The target is a high-potential iron-sulfur protein, UniProt P04169: GLPDGVEDLPKAEDDHAHDYVNDAADTDHARFQEGQLCENCQFWVDYVNGWGYCQHPDFTDVLVRGEGWCSVYAPA

The starting antibody Fv, numbered sequentially along each chain, is: VH: QVQLVQSGAEVKKPGASVKVSCKASGYTFTSYAMNWVRQAPGQGLEWIGWINPNSGRTKLDQKFKDRVTITVDKSTSTAYMELSSLRSEDTAVYYCARYSYDWYSGYDYFDYWGQGTLVTVSS VL: EIVLTQSPATLSLSPGERATLSCRASQSVSRSGYSYMNWFQQKPGQPPKLLIHGASNRATGVPSRFSGSGSGTDFTLTISSLEPEDFAVYFCQQYYKYPYTFGGGTKVEIK

The two are predicted to dock like this:
């Protein structure tokens, strides 16, 4: 679920951690597979306006973009 | 048990091409990128490129871009690396290596390597 | 491309001694607290074997005498007490930027 204070989290920039990108189309990471997005990742918790909370420990300080991707993607 | 078994040693003349195979077993072939790395005798390691076996996407070191083709055959779980216009400095052991990623730690690494294929280029 | 310079080129030691191997990158291979640096061991006639990933994380099955440290441009592999099977060549490898690159290696040999 969403943590207390989620409304105060800053939006992630590209390269925040784990080769994160706000737009999955921008990745050149070897692991990437077509169709993988933050919003279909097991760590995703939907928040608002295409932004969500990523439950992965290295993203607890930011909001991530639903159409984004990072190298620690895990399918739901 | 993860295994990467490569094709046997090759002797080639300058100007020829070589195609090295790497047959994978013990894991879901399409879930991990396959890398190619070479090592000239008495030298360090040199990354050539990778292929994502599911999508077919590749990334190559620019110095090999015009001479290397990396492909896969999903039906046999086999990756191939073909190097053309061979020169004596291409003499090396060629390795395939599985690219693994740990979603908890977020780190990527080459955890399993093939046994290597010696390619000798001599006139 | 990112050049990795390993030192020393050769380290002559006896079993039981501590080995300290250095790897210096030509530019930072760290971002947001993460270091994109791996260490490999290679014995003659064998492929490289992963020892350390992410600068400091031991790979599965690697003995605790192996440890990695460092960040940015300066990285260290330490073998706290050399065993006979540890005499080999050790390579650092970065995956921060393409092309991926390896250091030239440090040979750890019996004194």

All structures and binding effects here are computed, and none has been tested by experiment.

Q: The starting antibody has no reliable placement on the target, so its contacts are unknown. Do VH Y99E in CDR-H3 and VL Y95R in CDR-L3 sacrifice binding strength?

A: No, predicted strength improves greatly, and this mutant becomes the reference, the design to beat. VH E99 only grazes target A30, and VL R95 makes no lasting contact, so direct interactions do not explain the gain.

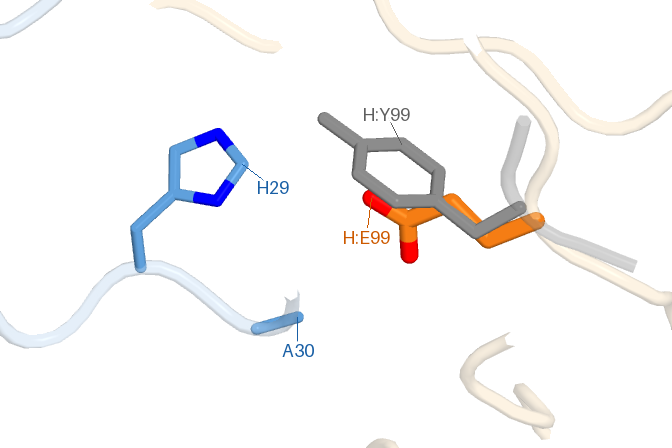
VH Y99E is shown with the old side chain in gray, the new one in orange and target H29 and A30 in blue. Each close-up shows one of several predicted models, with close polar atoms joined by dashes; the text counts only contacts that most of the models share.

Q: VH W50 in CDR-H2 rests against target H29 and A30. In CDR-H3, the backbones of VH Y104 and S105 hydrogen-bond to target H56 and H18 respectively, and Y104 also leans on target P57. VL S32 in CDR-L1 bonds to the backbone of target H16. Do VH W50T, Y104S and S105E with VL S32L undermine what the reference does well?

A: No, the mutant is predicted to keep pace, though the reference stays. The antibody sits differently and these contacts vanish. VH S104 brushes target Q33, and the VL L32 backbone bonds to target Q42. The new arrangement may offset the losses.

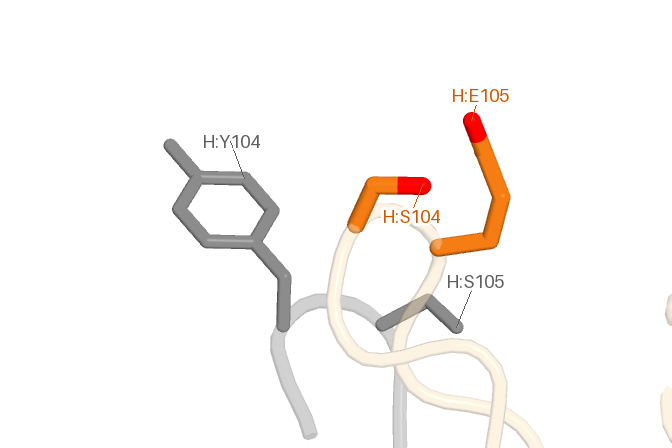
VH Y104S and S105E are shown with the old binder laid onto the new pose.

Q: In CDR-H3, VH Y101 lies against target R31 and VH W103 against target F43, while VL R58 and A59 in CDR-L2 have no regular target partner. VH Y101W and W103F with VL R58L and A59E: keep or toss?

A: Keep; predicted binding improves, and all four join the reference. VH W101 still meets target R31, and VH F103 touches both target F43 and A74. A broader ring may suit arginine's flat, charged end, and a smaller one may fit the nonpolar patch better, but no substitution is tested alone.

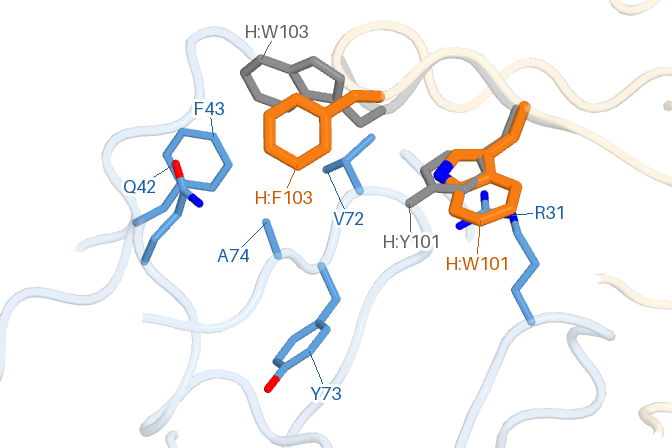
VH W103F and Y101W are shown with target residues including R31, F43 and A74.

Q: VH K59 in CDR-H2 forms a salt bridge with target D28, VL R31 in CDR-L1 skims target D15, and VH S31 in CDR-H1 has no stable contact. Do VH S31N, VH K59R and VL R31K cost binding strength?

A: Yes, slightly, in the prediction, so the reference stands. VH R59 retains its bridge, and VL K31 gains a salt bridge to target D15 and a hydrogen bond to its backbone. These contacts leave the dip unexplained.

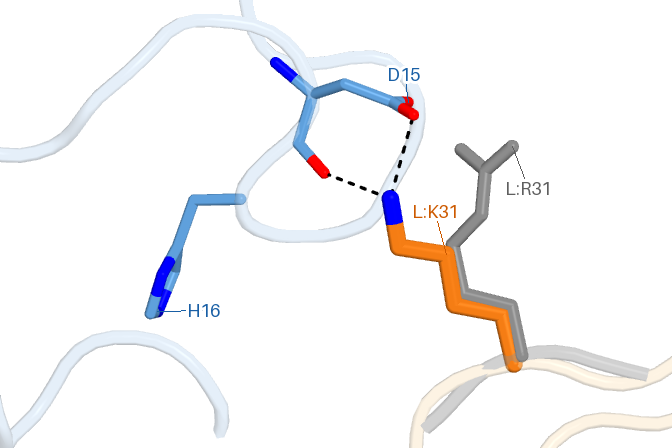
VL R31K is shown with target D15 and H16.

Q: VH W50 covers target H29 and A30. VH N52 in CDR-H2 hydrogen-bonds to target Q33 and the backbone of A30 and F32. VH D108 in CDR-H3 bonds to target H29 and pairs with the charge of target R31. Do VH W50L, N52W and D108E undermine this arrangement?

A: Yes, modelled binding is far worse, and the mutant is dropped. No dependable pose emerges. Tryptophan probably cannot reproduce asparagine's compact network, and glutamate may overreach, though the three effects cannot be separated.

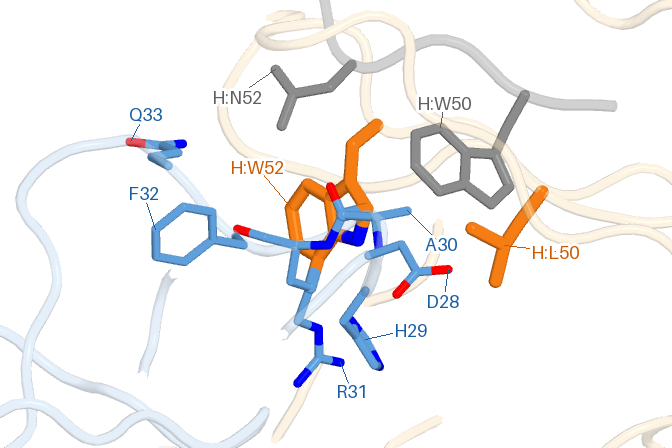
VH N52W and W50L are shown with target D28 through Q33.

Q: VL R31 lightly touches target D15, while VH S31 and the CDR-L1 residue VL Y36 have no consistent contact. VH S31N with VL R31K and Y36W: keep or toss?

A: Toss; predicted binding probably worsens. None of the new residues holds onto the target, and VH D108 loses its hydrogen bond to target H29. The bulkier VL W36 might disturb CDR-H3 indirectly.

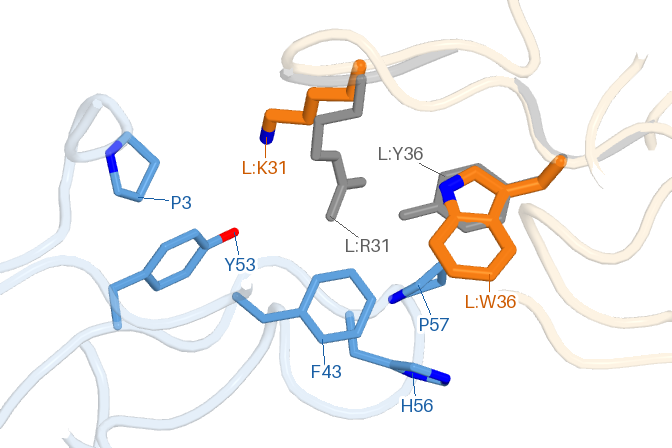
VL R31K and Y36W are shown with target residues including F43, H56 and P57, the old binder laid onto the new pose.

Q: VH R57 in CDR-H2 hydrogen-bonds to the target backbone at H29, A30 and F32 and lies against F32. VH N52 bonds to the same loop, and VH E99 grazes target A30. Do VH N52I, R57Y and E99Q sacrifice binding strength?

A: Yes, computed strength falls sharply, and the reference is retained. The antibody can no longer be placed reliably. Isoleucine's side chain cannot hydrogen-bond and tyrosine lacks arginine's several donors, which plausibly frees the target loop. Both mutants that replace VH N52 fare badly, although each carries other substitutions.

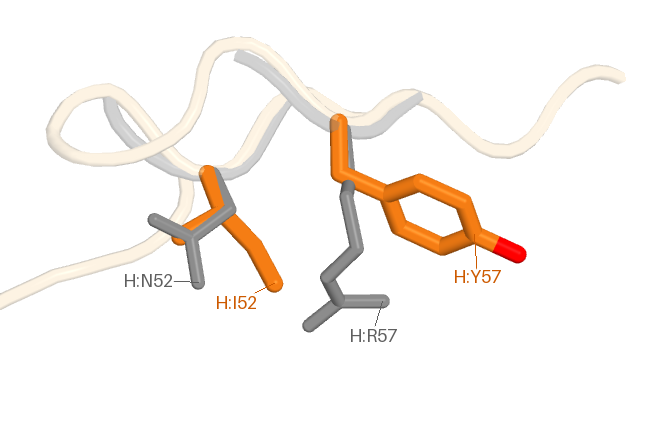
VH R57Y and N52I are shown with the old binder laid onto the new pose.

Q: The VH Y104 backbone bonds to target H56, VL R31 brushes target D15, and VH S100 in CDR-H3 lacks a lasting contact. Do VH S100G and Y104W with VL R31K undermine the reference's hold?

A: No, they are predicted to build on it, and all three carry forward. VH W104 keeps the backbone bond and presses against target F43 and P57, while VL K31 lies against target D15 and forms a salt bridge. The larger ring likely buries more nonpolar surface. The lysine's contribution is less clear, since it also appears in two discarded mutants.

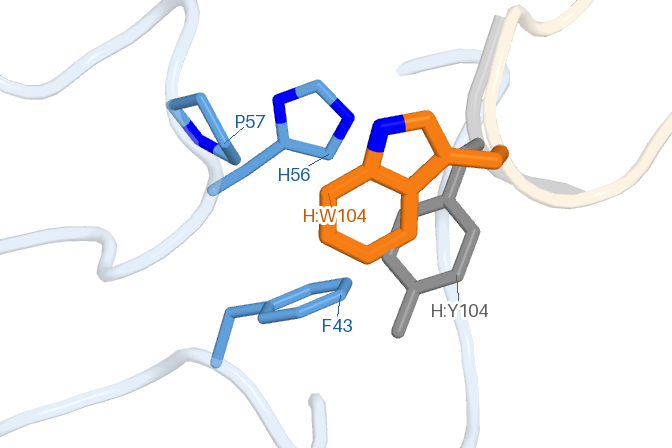
VH Y104W is shown with target F43, H56 and P57.

Q: VH W104 now engages target F43, H56 and P57. VL Y34 in CDR-L1 rests on target H18 and D58, hydrogen-bonding to the latter. VH W104E with VL Y34S: keep or toss?

A: Toss; expected binding worsens greatly. No trustworthy pose remains. Removing two rings probably strips away much of the packing, and glutamate brings a charge to a largely nonpolar patch near the acidic target D58.

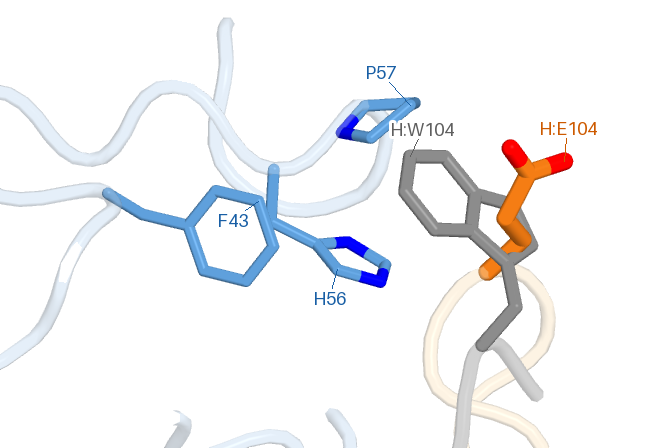
VH W104E is shown with target F43, H56 and P57.

Q: Neither VH G100 nor the CDR-L2 residue VL N57 touches the target consistently. Do the reversion VH G100S and the substitution VL N57K sacrifice strength?

A: No, predicted strength improves slightly, making this the reference. Neither new residue gains a contact to explain it, although lysine may favor this acidic target from a distance. The result also suggests that glycine is unnecessary for the earlier gain.

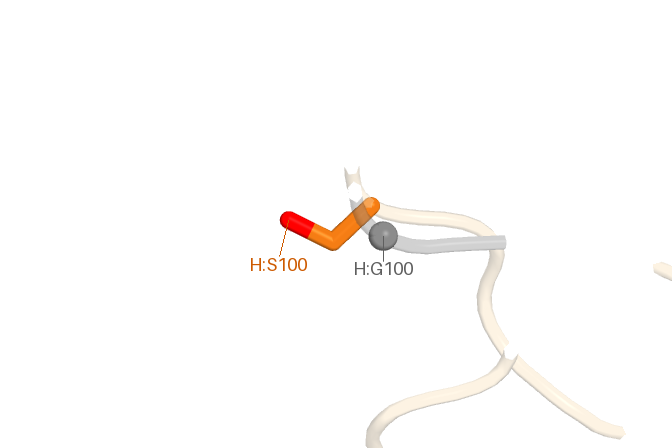
VH G100S is shown in close-up.

Q: VH Y107 in CDR-H3 and VL K57 both lack a steady target partner. Do VH Y107F and VL K57N undermine the reference?

A: Yes, slightly, by prediction, so neither is kept. The replacements also make no lasting contact, leaving open whether the lost hydroxyl or the lost charge matters.

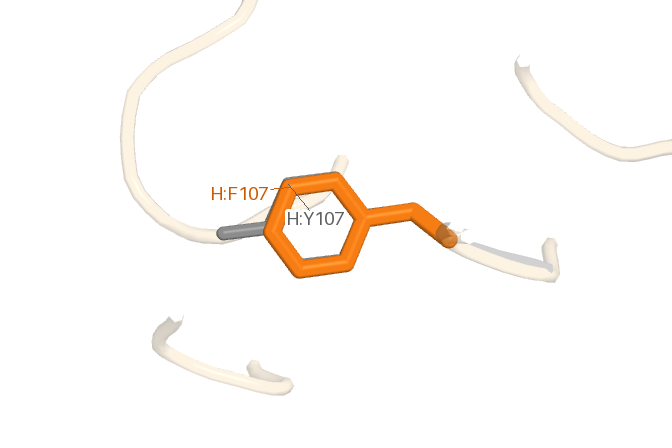
VH Y107F is shown in close-up.

Q: VH N54 in CDR-H2 sits against target Q33 and hydrogen-bonds to it, while VL K57 has no firm contact. VH N54K with VL K57N: keep or toss?

A: Toss; modelled binding worsens. VH K54 still touches target Q33 but loses the hydrogen bond, and the salt bridge between VL K31 and target D15 disappears too. Both losses may contribute, as may removing VL K57.

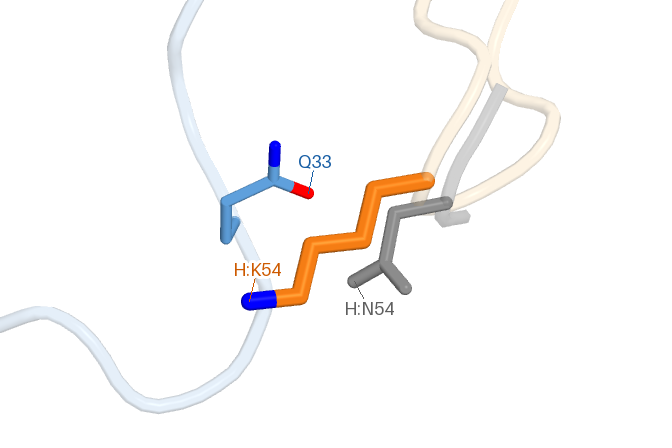
VH N54K is shown with target Q33.

Q: VL S32 hydrogen-bonds to the backbone of target H16. Does VL S32T, together with K57N at the noncontacting VL position, sacrifice strength?

A: Yes, a little predicted strength is lost, and the reference holds. VL T32 merely skims target H16 and A17, without the bond. Its extra methyl may misalign the hydroxyl, but VL K57N could also account for the dip.

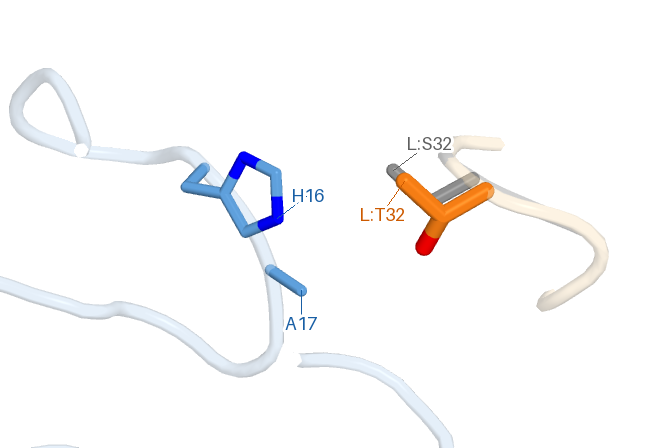
VL S32T is shown with target H16 and A17.

Q: VH S31, VL K57 and the CDR-L1 residue VL N38 make no persistent target contacts. Do VH S31N with VL N38Y and K57N undermine what the reference does well?

A: Yes, computed binding weakens, and the mutant is set aside. The new residues gain no contacts, yet VL K31 loses its bridge to target D15, perhaps because tyrosine shifts CDR-L1. Every mutant carrying VL K57N falls behind, which hints that the lysine helps without isolating its effect.

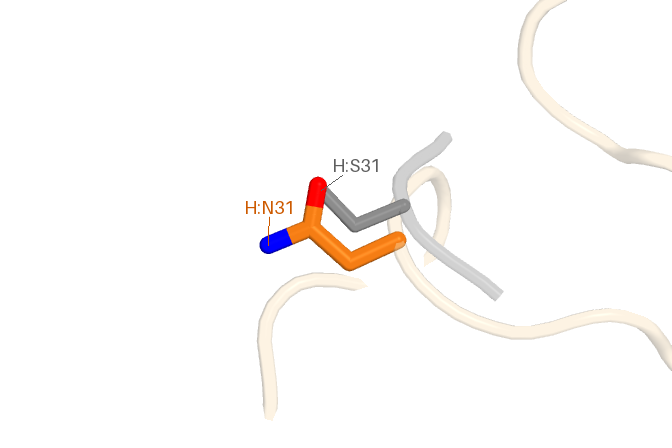
VH S31N is shown in close-up.

The best design overall carries VH Y99E, Y101W, W103F and Y104W with VL R31K, N57K, R58L, A59E and Y95R. It is predicted to bind far better than the start, with moderate confidence in its interface: VH: QVQLVQSGAEVKKPGASVKVSCKASGYTFTSYAMNWVRQAPGQGLEWIGWINPNSGRTKLDQKFKDRVTITVDKSTSTAYMELSSLRSEDTAVYYCARESWDFWSGYDYFDYWGQGTLVTVSS VL: EIVLTQSPATLSLSPGERATLSCRASQSVSKSGYSYMNWFQQKPGQPPKLLIHGASKLETGVPSRFSGSGSGTDFTLTISSLEPEDFAVYFCQQRYKYPYTFGGGTKVEIK

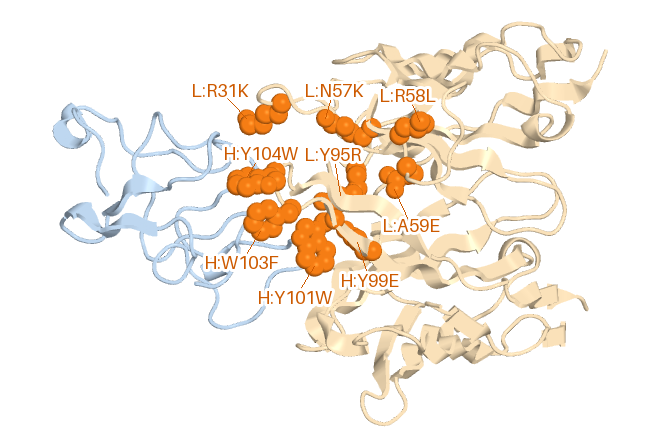
The final complex is shown with the target in pale blue, the binder in pale orange and side chains that differ from the start as orange spheres.

What, then, does this target want? Along its D28 to Q33 loop, the predictions favor hydrogen-bonding side chains at VH N52, N54 and R57, complementary charges at VH K59 and D108, and aromatic rings at VH W50, VH W101 and VL Y98. Around target F43, P57 and A74, they favor the rings of VH F103 and W104, while the CDR-H3 backbone bonds to target H18, R31 and H56. In CDR-L1, they favor a positive VL K31 for target D15, a small hydroxyl at VL S32 for target H16, and VL Y34 for target H18 and D58. VH E99, VL R95 and VL K57 accompany predicted gains despite little or no contact.

In this pose, the predictions argue against bulky or nonpolar replacements within the CDR-H2 hydrogen-bond network, and against trading contact rings for small or acidic residues. They also suggest caution in enlarging VL Y36 or N38, since bonds elsewhere may be lost.